Side-chain substitutions in a minibinder against the mini-circle protein

The target was the mini-circle protein: MTADETAFRTDPPQTGDERDLLQGFLDFHRGTLLWKIAGLTGDELVQRSVEPSGMSLIGLVRHLTEVERYWFHLCLAGRPGVLQLWTSEHPDGDFDLASAATAEQDVETFRRVVRQSDEIGRGFDLDHTFTRPRRDGEYSVRWLYLHMVEEYARHNGHADLLRERIDGLTGE

The starting binder was: SEEEDRRVFEENIARFRDFAEVNRDNPDYADLRELVEASPDPEDPVELARALYAYRMGVKGKKWGF

Predicted complex (target, then binder):
Amino acid sequence: MTADETAFRTDPPQTGDERDLLQGFLDFHRGTLLWKIAGLTGDELVQRSVEPSGMSLIGLVRHLTEVERYWFHLCLAGRPGVLQLWTSEHPDGDFDLASAATAEQDVETFRRVVRQSDEIGRGFDLDHTFTRPRRDGEYSVRWLYLHMVEEYARHNGHADLLRERIDGLTGE
Amino acid sequence: SEEEDRRVFEENIARFRDFAEVNRDNPDYADLRELVEASPDPEDPVELARALYAYRMGVKGKKWGF
Repeated sequence: MTADETAFRTDPPQTGDERDLLQGFLDFHRGTLLWKIAGLTGDELVQRSVEPSGMSLIGLVRHLTEVERYWFHLCLAGRPGVLQLWTSEHPDGDFDLASAATAEQDVETFRRVVRQSDEIGRGFDLDHTFTRPRRDGEYSVRWLYLHMVEEYARHNGHADLLRERIDGLTGE
Repeated sequence: SEEEDRRVFEENIARFRDFAEVNRDNPDYADLRELVEASPDPEDPVELARALYAYRMGVKGKKWGF
């Protein structure tokens, strides 16, 4: 099945103010993740197709959903949100506990969490600062957007290889 | 919804607090207890969530951070 990338993402703006550029690149990468998982079954989505890595496409969705919750919802907005209880037995439970049976729900949760992150981010100036748990110093909202772009870009590179190994689809 | 997510989170925090209390003398969970005790307000769901995320970030063997 051929997935049409234009259904999932739009190129970032080439000009505009800093917020427009940051948001545009973040949206582009959020859409890239959804493009790279499009058209696959739950069994394909949980496949660890690049051994010895424990990564899977749906694991990346679960992981990035938690990264969104951690930074935007918890650290920036002070919203406790849905807490998935991890134990020392599953330190990377976002990947290790992924399931074909819940994959569709995980994608819908990702979409909802991203919409909530955007609502939150619009309420703060880029120079506004906040803290994270057990780390000295402050972070700016500007830093947060840059970090989110970094996080997605790195993991979309992982998604590219994971997807290619599943059904041969390529492209960035 | 946002309200549903908050309710589920608060319920999970209550269960986790009960788990920590039942296991307060178990050395396997000493690091978690220390993080919760160092929280500015362990009865506040936001502060407990911050402690639990800090715990998760420091768990031995975690490979992919946030």

Nothing here was measured; every structure and outcome is a prediction.

The first variant carried Y55R, in binder helix 3, where the tyrosine only grazed target S88. Predicted affinity fell. No reliable binding mode emerged, and so marginal a contact did not explain the loss.

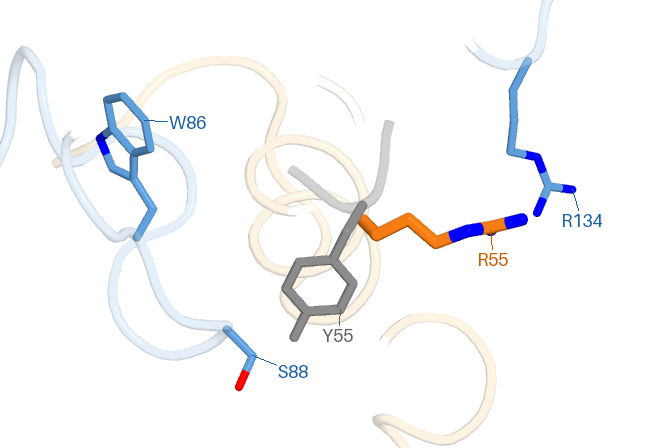
Y55R overlaid on the baseline pose near target W86, S88 and R134, with the old side chain gray, the new one orange and target residues blue. Only one of the repeated predictions is pictured each time, with dashes for its possible hydrogen bonds; some don't hold up in repeat predictions, and the text doesn't count them.

K60F replaced a helix 3 lysine that brushed target P91. The variant underperformed in silico and could not be placed with confidence, leaving the cause unclear.

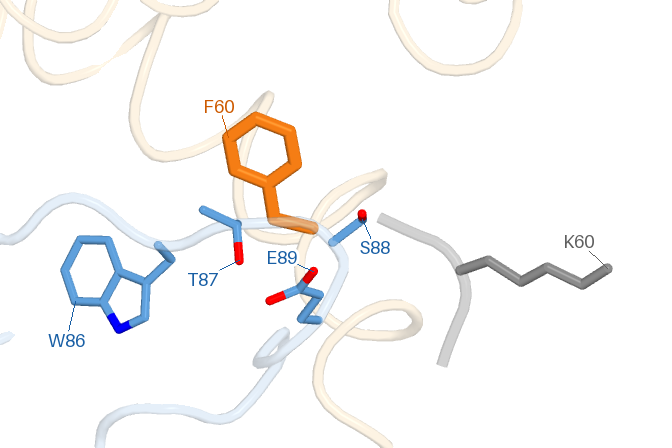
K60F overlaid on the baseline pose near target W86, T87, S88 and E89.

Y55A/F66A removed the tyrosine beside target S88 and the terminal phenylalanine ring, which lay against target H63, E66, V67 and Y70. The pair was computed to be unfavorable. The pose became uncertain, and neither substitution could be blamed alone.

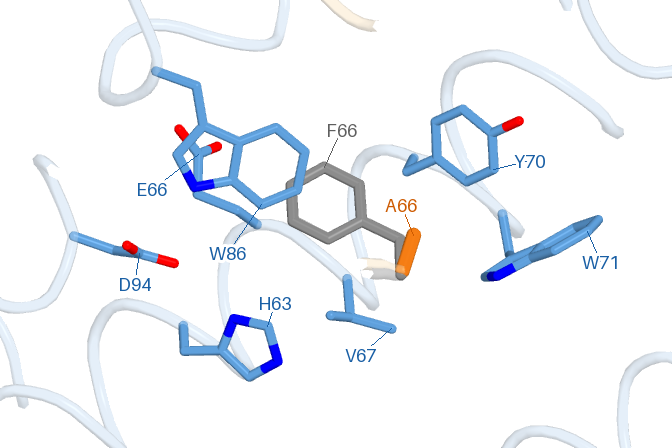
F66A near target H63, E66, V67 and Y70.

D5L/R56M/W64F altered a helix 1 aspartate paired with target R112, and two helix 3 residues: an arginine on target W86 and a tryptophan on target M55 and F95. Predicted affinity decreased. No dependable complex was obtained, although losing a salt bridge or shrinking an aromatic surface could have contributed.

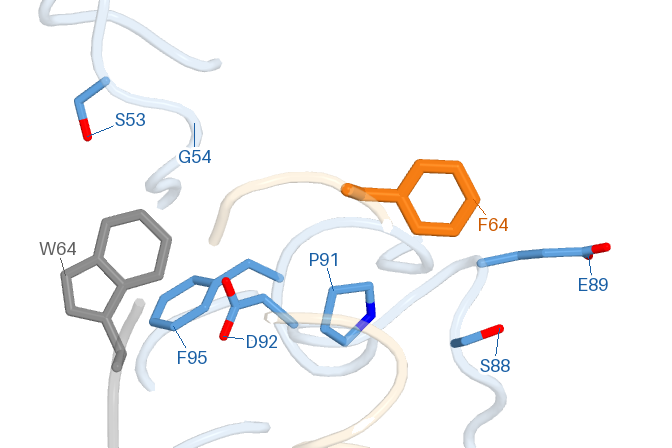
W64F overlaid on the baseline pose near target G54, D92 and F95.

E2Q/F16Y/Y53M changed a glutamate near the like-charged target E119, a phenylalanine on target L85, and a tyrosine that hydrogen-bonded to target E66 and touched Y70, L74 and L83. The set was expected to hurt. Its placement was unresolved; losing the tyrosine's ring and hydroxyl may have outweighed any relief of repulsion.

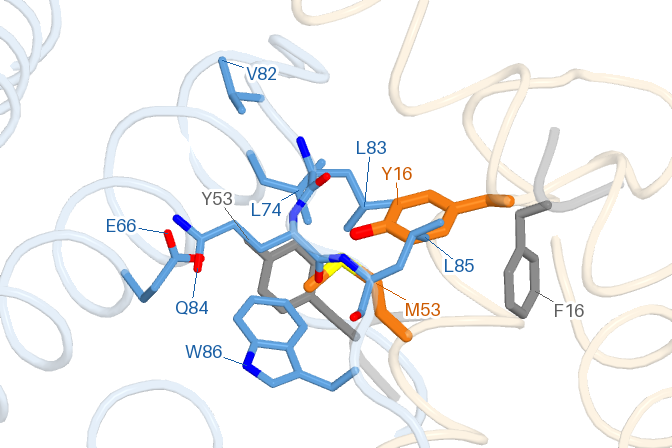
Y53M and F16Y overlaid on the baseline pose near target E66, L74, L83 and L85.

F9A/N23Q/G58D trimmed a helix 1 phenylalanine resting on target P80, G81 and L83, and changed two residues without steady contacts. Predicted affinity rose sharply, and this variant replaced the starting design as the baseline. The binder shifted: its A9 only skimmed target P80, its Q23 hydrogen-bonded to the backbone of target S88, and its D58, in helix 3, formed salt bridges with target R132, R134 and R135. Binder R15 and F19 gained hydrogen bonds to target W86 and S88, respectively. A carboxylate facing clustered arginines was a plausible driver, but its effect was not isolated.

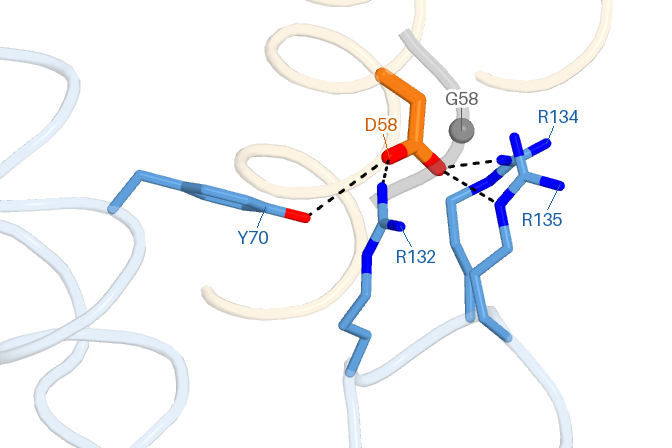
G58D near target R132, R134 and R135, with the old binder overlaid on the new pose.

N12Q/F19H/M57Y changed an asparagine bonded to the backbone of target G81, a phenylalanine against target W86, S88 and P91, and a methionine on target Y70. Predicted affinity fell steeply. Binder Q12 made only glancing contacts, H19 hydrogen-bonded to target S88 but left P91, and binder Y57 stayed on target Y70. Helix 1 probably fitted this target loop less closely with a longer amide and a more polar ring.

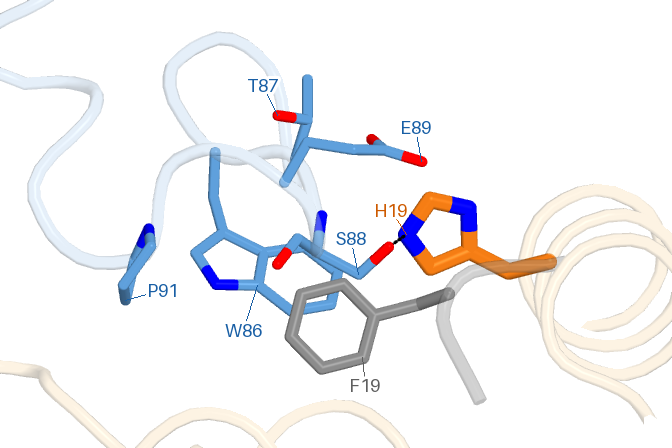
F19H near target W86, S88 and P91.

Y55E replaced a tyrosine that now rested on target R134. It was computed to be strongly unfavorable. No trustworthy pose was available to explain why, but a nearby arginine was evidently not enough to make an acid suitable.

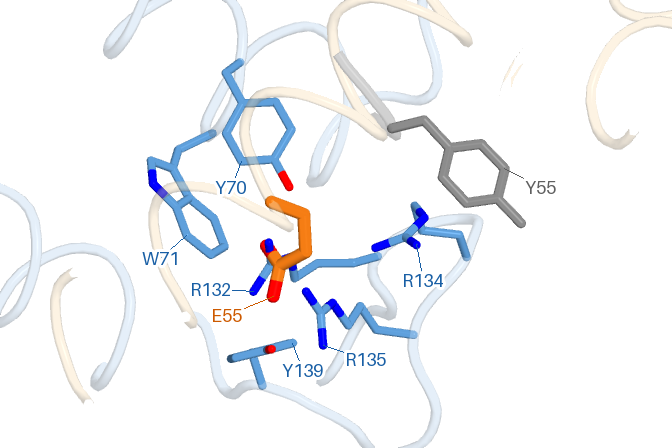
Y55E overlaid on the baseline pose near target R132, R134 and R135.

R50V/A54Y changed a helix 3 arginine that bonded to the backbone of target L74 and touched G78 and P133, plus an alanine against target P133 and R134. The variant underperformed badly in silico, with no settled pose. Valine may have lacked the necessary reach, or tyrosine may have crowded a close approach.

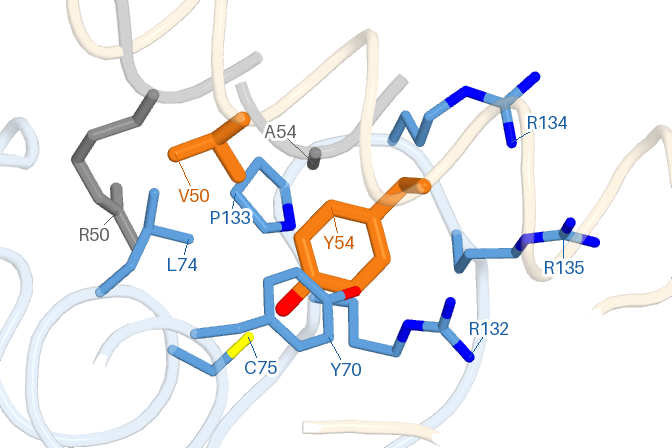
R50V and A54Y overlaid on the baseline pose near target L74, P133 and R134.

F66A alone removed the terminal ring, which in this baseline touched target H63, V67 and E151. Predicted affinity increased greatly, and the substitution was carried forward. The backbone of binder A66 hydrogen-bonded to target W71, H147 and E151, while binder W64 and G65 gained backbone bonds to target H155 and H63, respectively. A small side chain apparently let the tail settle against these polar groups. The same substitution had been part of an unfavorable pair earlier, so its value probably depended on the pose or the accompanying change.

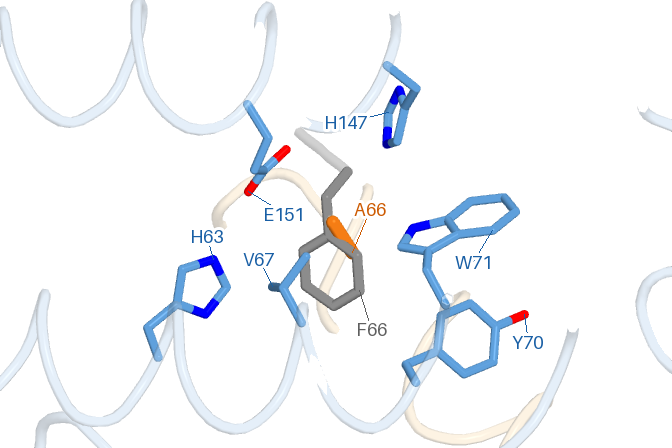
F66A near target H63, W71, H147 and E151.

R50F/R56M/D58Y removed three charges from helix 3. Binder R50 had bonded to the backbone of target L74; binder R56 had paired with target E66, touched W86 and bonded to the P91 backbone; binder D58 had paired with target R132 and R135. The combination was expected to hurt. All three replacements kept some packing, phenylalanine on target L74 and P133, methionine on W86 and tyrosine on R135, but this presumably did not repay the lost polar bonds.

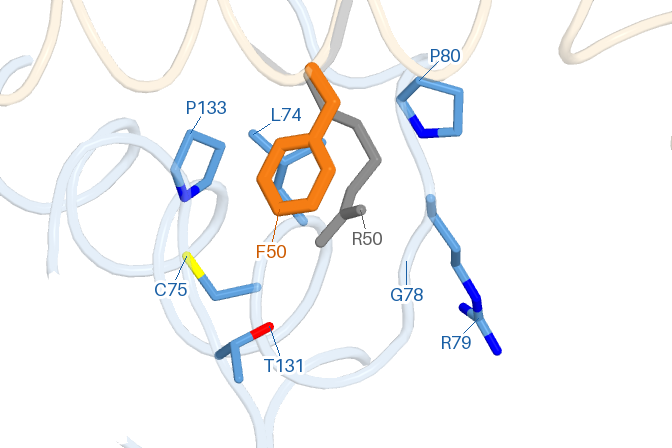
R50F near target L74, G78, P80 and P133.

D5E/Y55A lengthened a helix 1 aspartate that paired with target R79 and touched P80, and shortened the tyrosine on target R134. This variant outperformed the baseline in silico and took its place. Binder E5 kept only the contact with target P80, and binder A55 still touched target R134, which gained salt bridges to binder D31 and D58. Removing the ring may have given that arginine access to the acids, though neither substitution was tested alone.

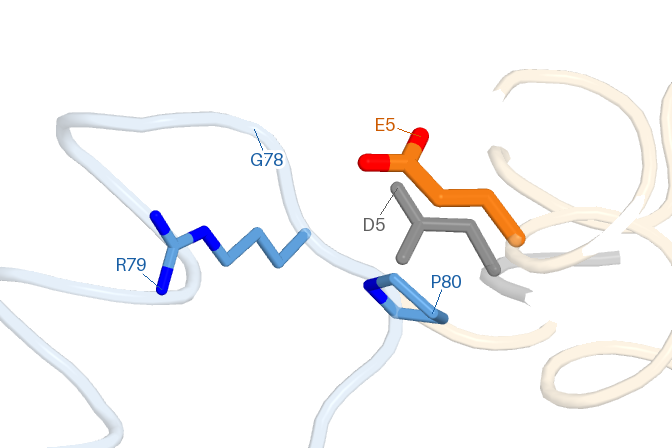
D5E near target G78, R79 and P80.

A54D/R56M/G65R changed an alanine on target Y70 and P133, the arginine paired with target E66, and a tail glycine whose backbone bonded to target H63. Predicted affinity decreased. Binder D54 paired with target R134 and R135, but binder D58 lost its bridges to target R132 and R134, suggesting competition between the acids. Binder M56 could not pair with target E66, and binder R65 reached target E150 while approaching the like-charged R154.

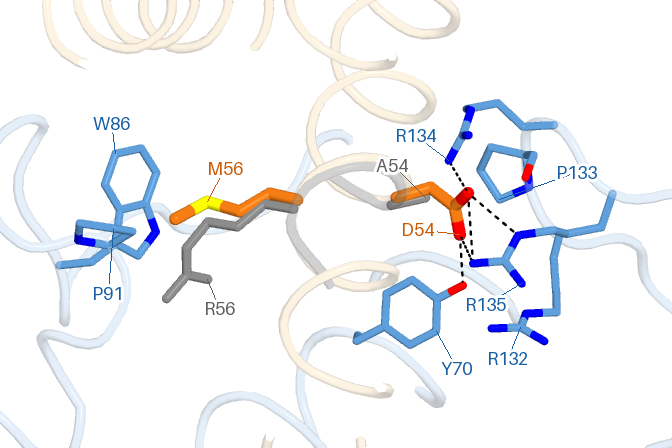
A54D and R56M near target Y70, W86, R134 and R135.

R50L replaced only the arginine that bonded to the backbone of target L74 and lay along G78, R79, P80 and P133. Predicted affinity fell markedly. Leucine still touched target L74 and P133 but lost the hydrogen bond and the other contacts. Arginine's length and donor groups both seemed to matter, consistent with the valine and phenylalanine variants.

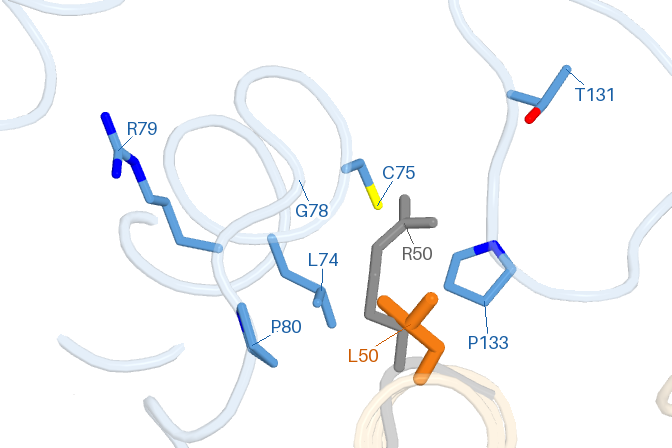
R50L near target L74, R79, P80 and P133.

Q23E/G65L/A66F altered the glutamine on target S88 and P91, and the tail residues whose backbones bonded to target H63, W71, H147 and E151. It was computed to be highly unfavorable. Binder E23, whose side chain could not donate to a backbone carbonyl, lost steady contact, and binder R15, D18 and F19 also lost hydrogen bonds. Binder L65 kept its bond to target H63, while binder F66 regained ring packing but gave up target E151. Either region could have been responsible.

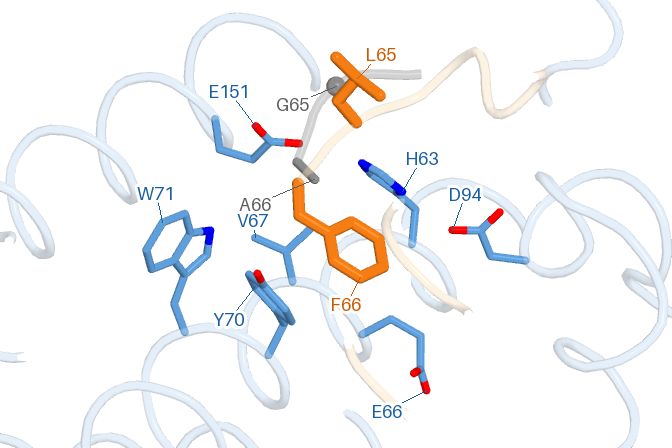
A66F and G65L near target H63, Y70, W71 and E151.

Q23A/K60T/W64Y changed the same glutamine, a lysine paired with target D92 and D94, and the tryptophan that lay on target M55 and F95 and bonded to D92 and H155. The set was expected to hurt severely. No convincing pose remained, perhaps because several anchors were disturbed together.

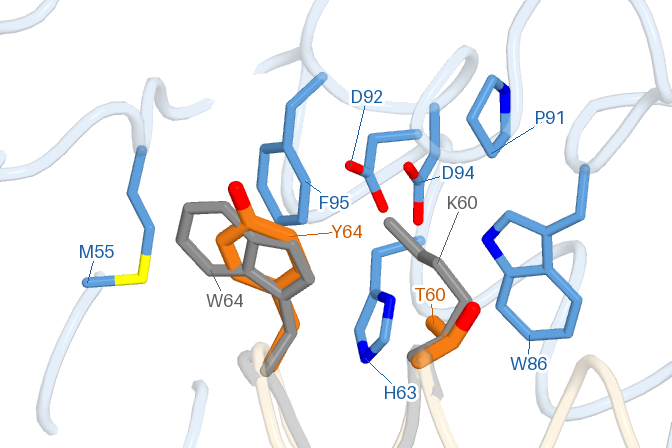
W64Y and K60T overlaid on the baseline pose near target M55, D92, D94 and F95.

The best design overall carried D5E/F9A/N23Q/Y55A/G58D/F66A, had a confidently modelled interface, and far outperformed the start in silico: SEEEERRVAEENIARFRDFAEVQRDNPDYADLRELVEASPDPEDPVELARALYAARMDVKGKKWGA

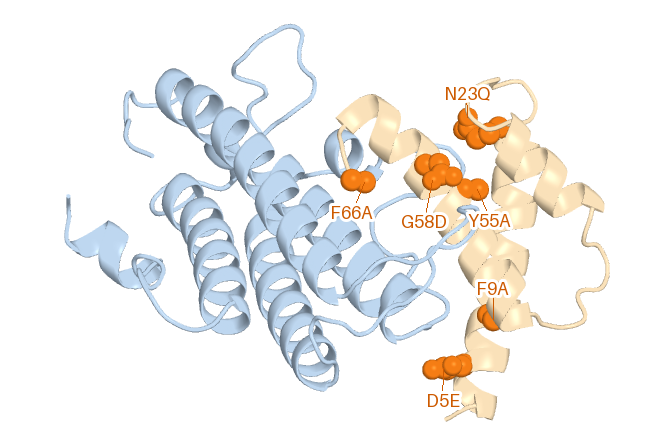
The final complex, with the target pale blue, the binder pale orange and side chains differing from the start as orange spheres.

The predictions favored a binder whose helix 3 matched the target's polar groups: R50 reaching the backbone of target L74, R56 and K60 facing target acids E66, D92 and D94, and D58 facing target R132, R134 and R135. Aromatic packing came from binder Y53 on target Y70, L74 and L83, and binder W64 on target M55 and F95. In helix 1, the amides N12 and Q23 supplied hydrogen bonds, and the rings F16 and F19 supplied packing, along the target loop from P80 to P91. Small residues were favored at binder positions 54 and 55, near target P133 and R134, and at binder positions 65 and 66, where the backbone made the bonds.

The predictions disfavored a hydrophobic replacement for binder R50, glutamate or arginine at position 55 and, in the shifted pose, phenylalanine at position 66. Less certainly, because the substitutions came in groups, they also argued against removing the other interface charges of helix 3 or placing an acid at position 23 or 54.